The target was the bacterial DNA mismatch endonuclease Vsr.

Its sequence was: MGAVRGSGNRTTELRLKMALVRSGVRGWTANRSDLPGKPDFYFESARLAVFVDGCFWHGCGKCGHIPKTHQEFWATKIERNRNRHKKVSKLLKIERIRLLRFWEHQLRDDLHRCVRQIVMRLPSK

The starting minibinder was: GSNVEIFERNRGEFIQAMYEYFGRFEGVDISDPANAAAMARLMARAREDFEDMYEDLKREDAAQ

Here is the predicted structure of the unmutated complex.
Amino acid sequence: MGAVRGSGNRTTELRLKMALVRSGVRGWTANRSDLPGKPDFYFESARLAVFVDGCFWHGCGKCGHIPKTHQEFWATKIERNRNRHKKVSKLLKIERIRLLRFWEHQLRDDLHRCVRQIVMRLPSK
Amino acid sequence: GSNVEIFERNRGEFIQAMYEYFGRFEGVDISDPANAAAMARLMARAREDFEDMYEDLKREDAAQ
């Protein structure tokens, strides 16, 4: 039984997954391929879709240095990623699903804060 | 169609670029033999990410 990846970055997905497990955060399912954008994590009771984006492939302005070679390839890929994010956001809104996105560097730099932001959006017990 | 071709034909270049980026991102000096285990993991990640992106590009082309 294999896991279905949401954003195509197993390292980033695993980093957040382990943080959720270690923090005792429950109520999520991974890699919901039946939802717009195939969110990395989905909290059913909160209708919250969580995405983690790799800084390299998604053109993160803070830490994504794009190689100088093949610039048209990179420009095209970044633009397609941006358009896909917009489309996914619209589709999730139609389904009344809330959206939370993290960059990979946010997980690297302050993973606890990322978990806290998720918890803040979950129903109180 | 040419982005799928560019990506595949330049496999080594793209993998190397990702590997170098991941080294900087994780703070691993990839020129230092003392980091051999971390370097191997970063290279493995770069190769895996290449294959994932190649499939993603093929899907994007099919949708056009």

Nothing here was measured: the structures were predicted, and each edit's effect was inferred from the modelled interface.

## Variant 1: M53F

By the model's reckoning, the M53F variant was a weaker binder than the starting design, our first incumbent. Met53, on the binder's second helix, lay against the target's Trp57 and Lys77, and phenylalanine kept those partners. So the contacts didn't explain the drop, though a rigid ring may have fitted less comfortably than a flexible chain.

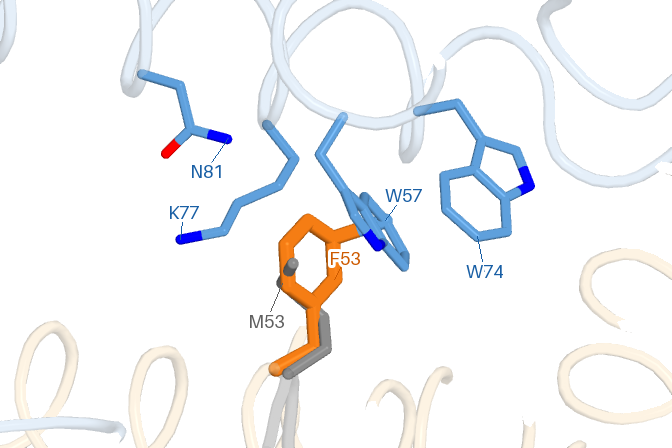
M53F beside target Trp57 and Lys77, with the old side chain gray, the new one orange and target residues blue. Only one of the repeated predictions is pictured each time, with dashes for its possible hydrogen bonds; the discussion ignores those that don't recur across predictions.

## Variant 2: R45N

For the R45N variant, predicted affinity declined. From the binder's second helix, Arg45 had formed a salt bridge with target Glu104, hydrogen-bonded to Asn9 and touched Thr11. With asparagine, the model couldn't place the binder reliably. Presumably a short, neutral side chain was a poor substitute for that long, charged one.

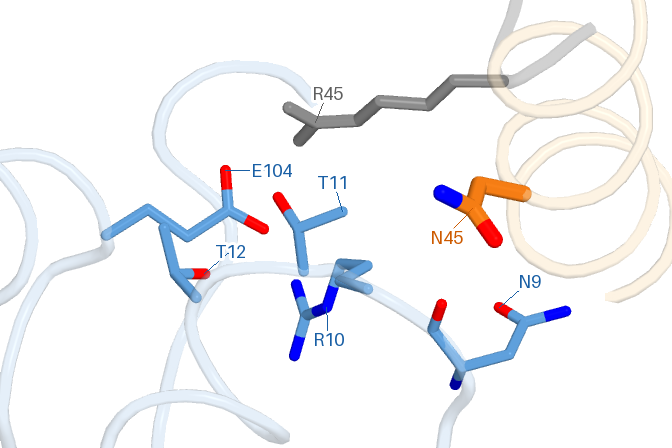
R45N near target Asn9, Thr11 and Glu104.

## Variant 3: Y21F

Y21F, applied to the binder's first helix, yielded much looser predicted binding. Tyr21 had rested on target Phe56, while the variant's placement was uncertain. Now, phenylalanine lacks only the hydroxyl, so the ring contact alone couldn't account for this. We might infer that the hydroxyl had a polar role.

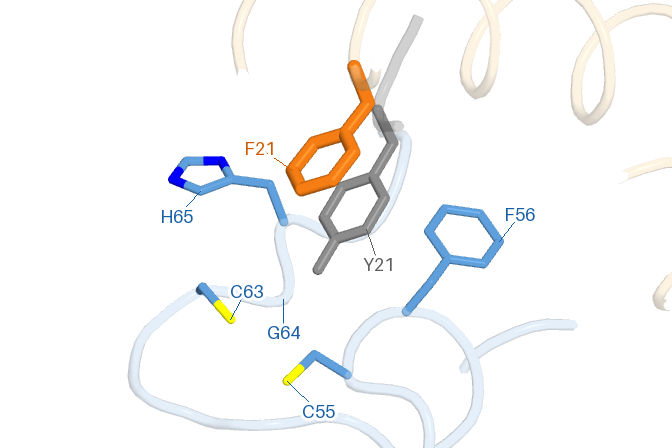
Y21F, laid onto the earlier pose, near target Phe56 and Cys63.

## Variant 4: E60I

The E60I variant looked, in the model, like a far worse binder than the incumbent. Glu60, late in the binder's second helix, had made salt bridges with the target's Lys77 and Arg80. No dependable complex emerged with isoleucine, probably because a hydrocarbon offered nothing to this positive patch.

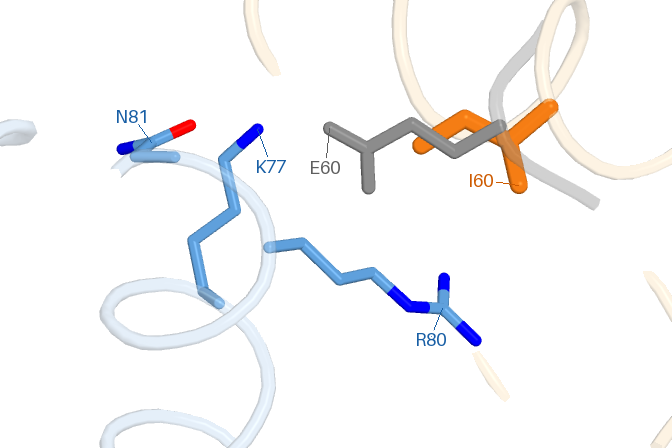
E60I, laid onto the earlier pose, near target Lys77 and Arg80.

## Variant 5: E26Y

What E26Y produced was tighter predicted binding. Glu26, on the binder's first helix, had paired with target Arg15, but it also sat near the like charge of Glu104. Tyrosine gave up the salt bridge, hydrogen-bonded to target Glu104 and leaned against Arg108.

Turning a repulsion into a hydrogen bond plausibly helped, although other contacts shifted too: binder Ala17 met target Pro67, and binder Glu13 lost its hydrogen bond to target His70. This variant became the incumbent.

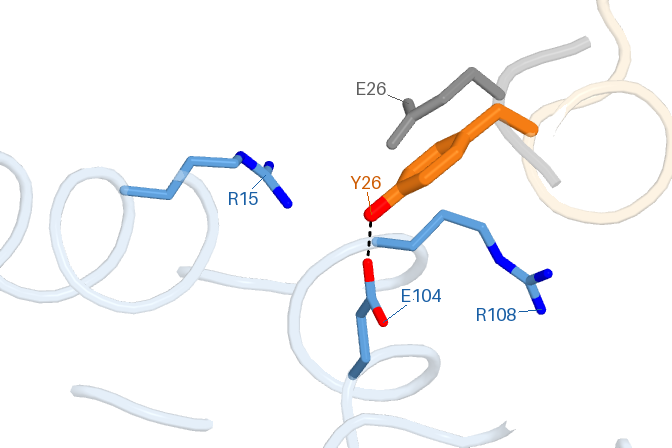
E26Y among target Arg15, Glu104 and Arg108.

## Variant 6: Y26K

The model suggested that Y26K left affinity far lower than before. The edit removed the ring that had engaged target Glu104 and Arg108, and the binding arrangement became doubtful. You might expect lysine to suit that glutamate, but the arginine could have repelled it. A neutral, polar ring seemed to serve this mixed patch better than either charge, and Tyr26 stayed.

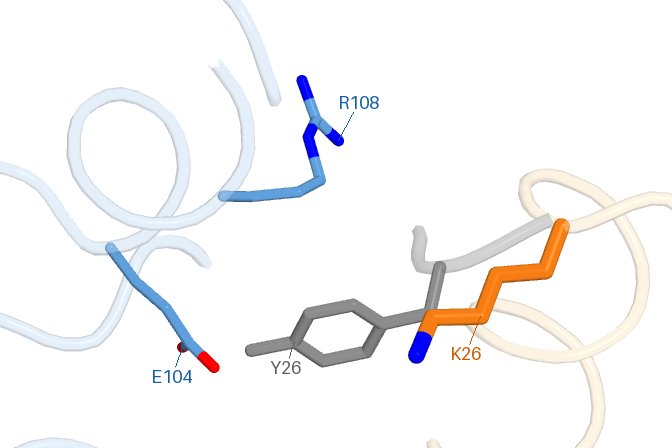
Y26K, laid onto the earlier pose, near target Glu104 and Arg108.

## Variant 7: L57R

As the model judged it, the L57R variant was a much weaker binder than the incumbent. Leu57, on the binder's second helix, had nestled against target Phe73 and Lys77. The arginine variant couldn't be positioned with confidence. It likely sacrificed hydrophobic contact while bringing positive charge up to a lysine.

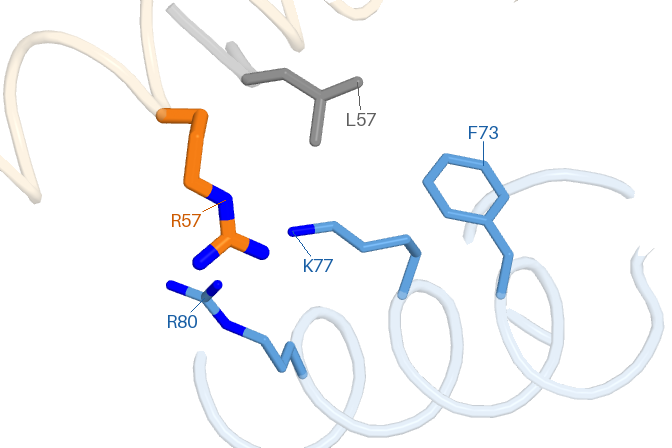
L57R, laid onto the earlier pose, near target Phe73, Lys77 and Arg80.

## Variant 8: M18L

For the M18L variant, computed affinity improved. In the incumbent's first helix, Met18 touched only the target's Phe56, whereas leucine reached Trp57 and Trp74 as well. Its branched shape apparently filled this aromatic cluster better. Nearby, binder Glu13 exchanged its hydrogen bond to target Thr69 for one to His70. M18L was carried forward with E26Y.

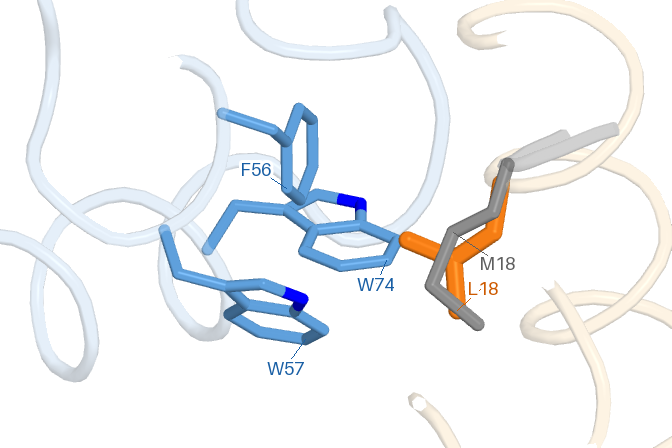
M18L against target Phe56, Trp57 and Trp74.

## Variant 9: Y21H

Y21H, applied to this new incumbent, yielded a far looser binder in the prediction. By now, binder Tyr21 was hydrogen-bonding to the backbone of target Phe56 and Cys63. Histidine still lay against Phe56 but made neither bond, perhaps because it was too short. Binder Leu18 also lost touch with target Trp74.

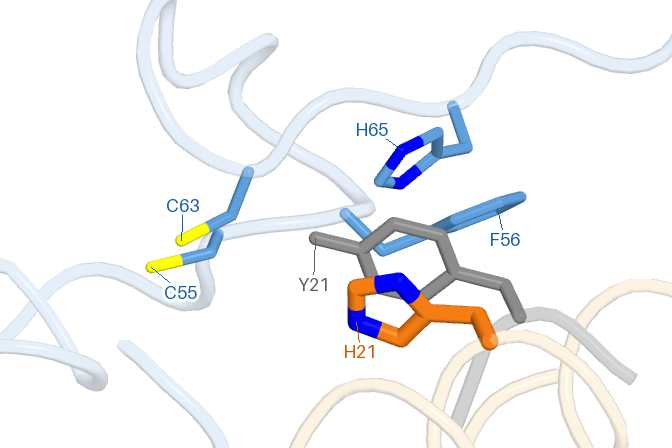
Y21H beside target Phe56, Cys63 and His65.

## Variant 10: F7L

The F7L variant looked like a better binder than the incumbent, according to the model. Phe7, on the binder's first helix, had contacted target Trp57 and Phe73, and leucine kept only Phe73. How could that help? Binder Asp49 now settled against target Trp57, and binder Met53 against target Phe73, so the smaller residue may have let the second helix seat better. F7L joined the incumbent.

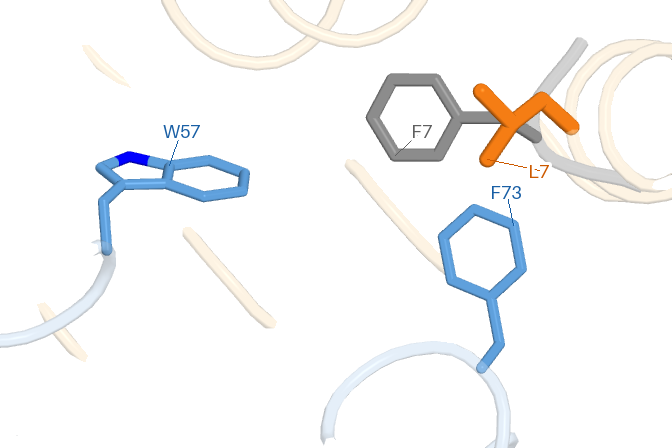
F7L next to target Trp57 and Phe73.

## Variant 11: D49S

What D49S produced was weaker modelled binding. Asp49, on the binder's second helix, had a salt bridge to target Arg5 and a hydrogen bond to Trp57. Serine merely grazed the target's Ser7, Gly8 and Trp57. Binder Arg45 picked up a hydrogen bond to the backbone of target Gly8, but that apparently didn't make up for the losses.

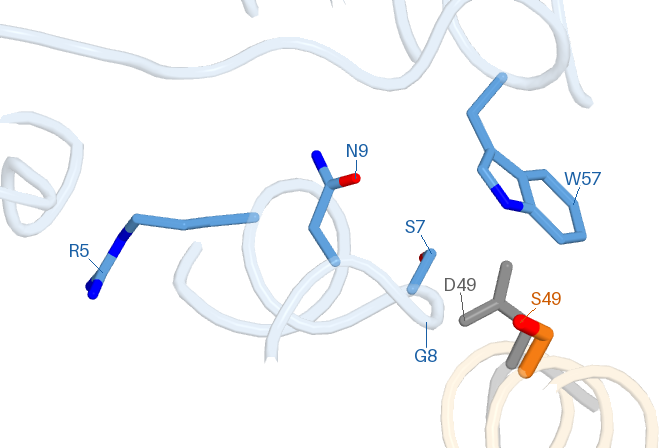
D49S near target Arg5, Ser7, Gly8 and Trp57.

## Variant 12: F25E

The model indicated that F25E left affinity much lower. Phe25, on the binder's first helix, had been tucked among target Cys55, Cys63, Glu104, His105 and Arg108. Glutamate kept a backbone hydrogen bond to Arg108 and even added a salt bridge there. But it covered less of the pocket and put negative charge near Glu104, which together probably outweighed the gain.

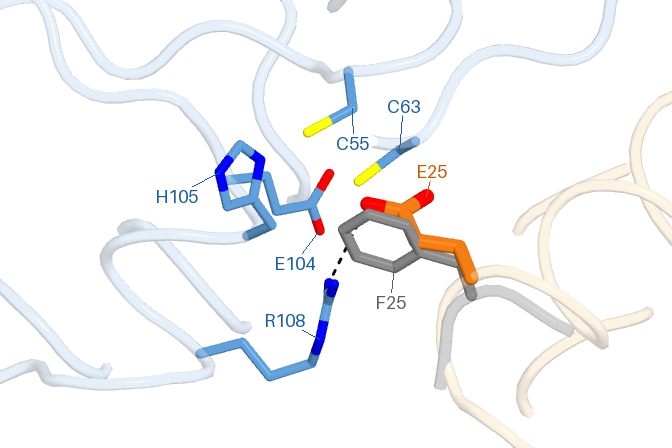
F25E among target Cys55, Cys63, Glu104, His105 and Arg108.

## Variant 13: R45S

By the model's estimate, the R45S variant bound far more weakly than the incumbent. Serine hydrogen-bonded to target Ser7, but arginine's contact with Asn9 and salt bridge to Glu104 were gone. Binder Tyr21 also lost its bond to the backbone of target Cys63. As with asparagine, missing reach and charge seemed the likely cause.

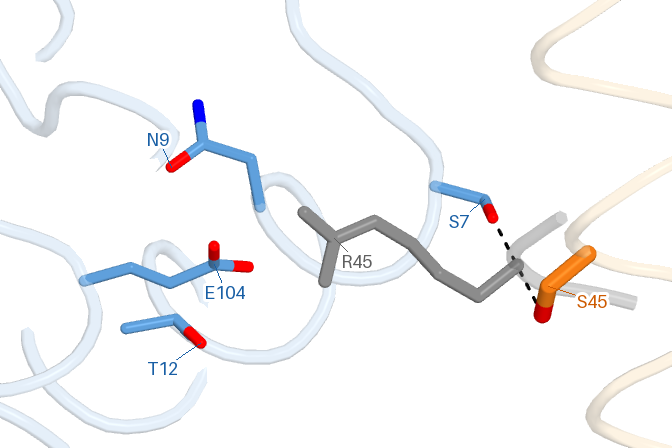
R45S near target Ser7, Asn9 and Glu104.

## Variant 14: D49A

For the D49A variant, predicted affinity fell sharply. Alanine only brushed target Trp57, with no hydrogen bond to it and no salt bridge to Arg5. Binder Met53 also parted from target Lys77. The penalty exceeded serine's, suggesting that some polarity helped here and a carboxylate helped more.

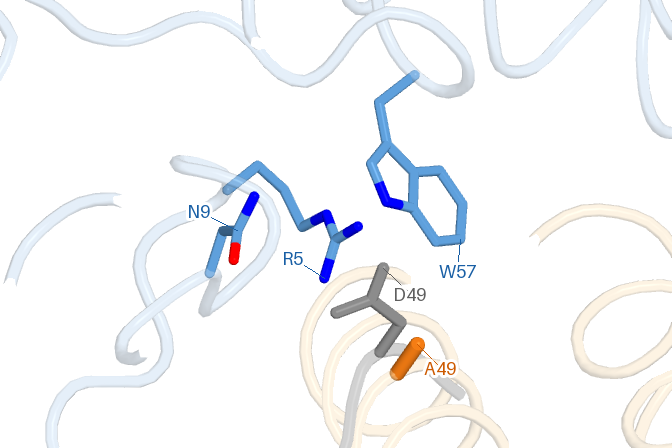
D49A near target Arg5, Asn9 and Trp57.

## Variant 15: Y21W

Y21W yielded a binder predicted to be roughly equivalent to the incumbent. Tryptophan lay against target Cys55, Phe56 and Cys63, and replaced tyrosine's hydrogen bonds with one to the backbone of target His65. Recall that phenylalanine and histidine both fared badly here: the site seemed to favor a large ring with a far-reaching hydrogen-bond donor. With no clear gain, Tyr21 stayed.

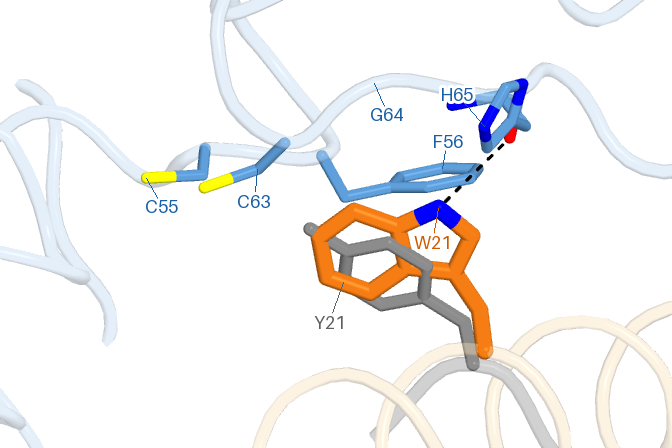
Y21W beside target Cys55, Phe56, Cys63 and His65.

## Variant 16: I6V

In the model, the I6V variant looked like neither a better nor a worse binder. Ile6, early in the binder's first helix, only skimmed target His70 and Phe73, and valine skimmed just Phe73. There was presumably little to lose by trimming it, and the incumbent stood.

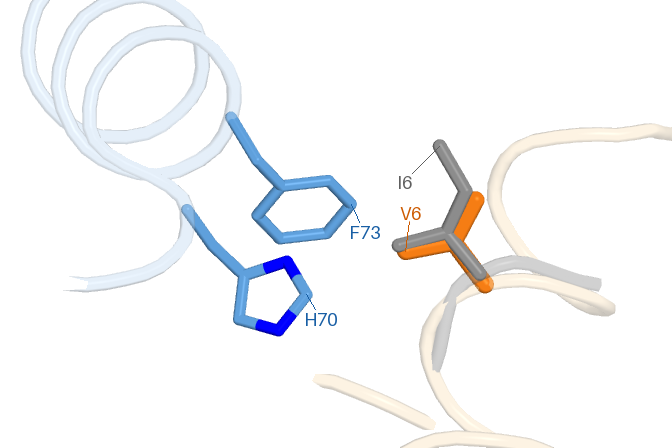
I6V near target His70 and Phe73.

## What the predictions favored

The best design carried F7L, M18L and E26Y. It had a confidently modelled interface and was predicted to bind far better than the start.

Its sequence was: GSNVEILERNRGEFIQALYEYFGRFYGVDISDPANAAAMARLMARAREDFEDMYEDLKREDAAQ

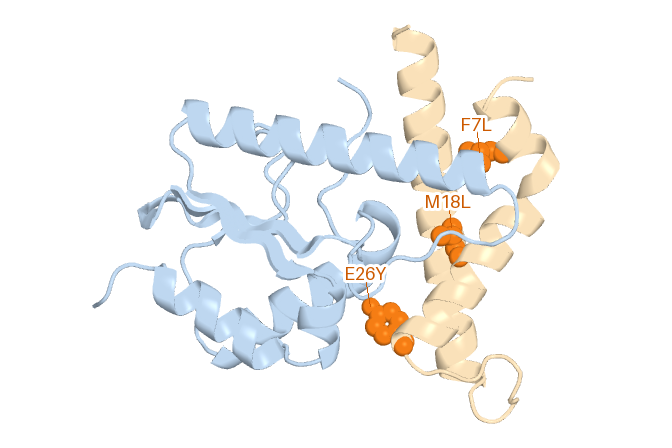
The final complex, with the target pale blue, the binder pale orange and side chains differing from the start as orange spheres.

So what did this target want? Against its aromatic Phe56, Trp57, Phe73 and Trp74, the predictions favored aliphatic side chains at the binder's positions 7, 18, 53 and 57, alongside the untested Phe14. Methionine suited 53, and leucine the others. Further along the first helix they favored rings: tyrosine or tryptophan at 21 to bond with the target's backbone, phenylalanine at 25, and tyrosine at 26.

On the second helix, they favored matched charges: binder Arg45 for target Glu104, binder Asp49 for target Arg5, and binder Glu60 for the basic patch around target Arg80.

The things to avoid, by these predictions, were neutralizing those charged residues, phenylalanine at 7 or 53, a smaller ring side chain at 21, a positive charge at 57, and charges at 25 or 26 that could clash with the target's Glu104 or Arg108.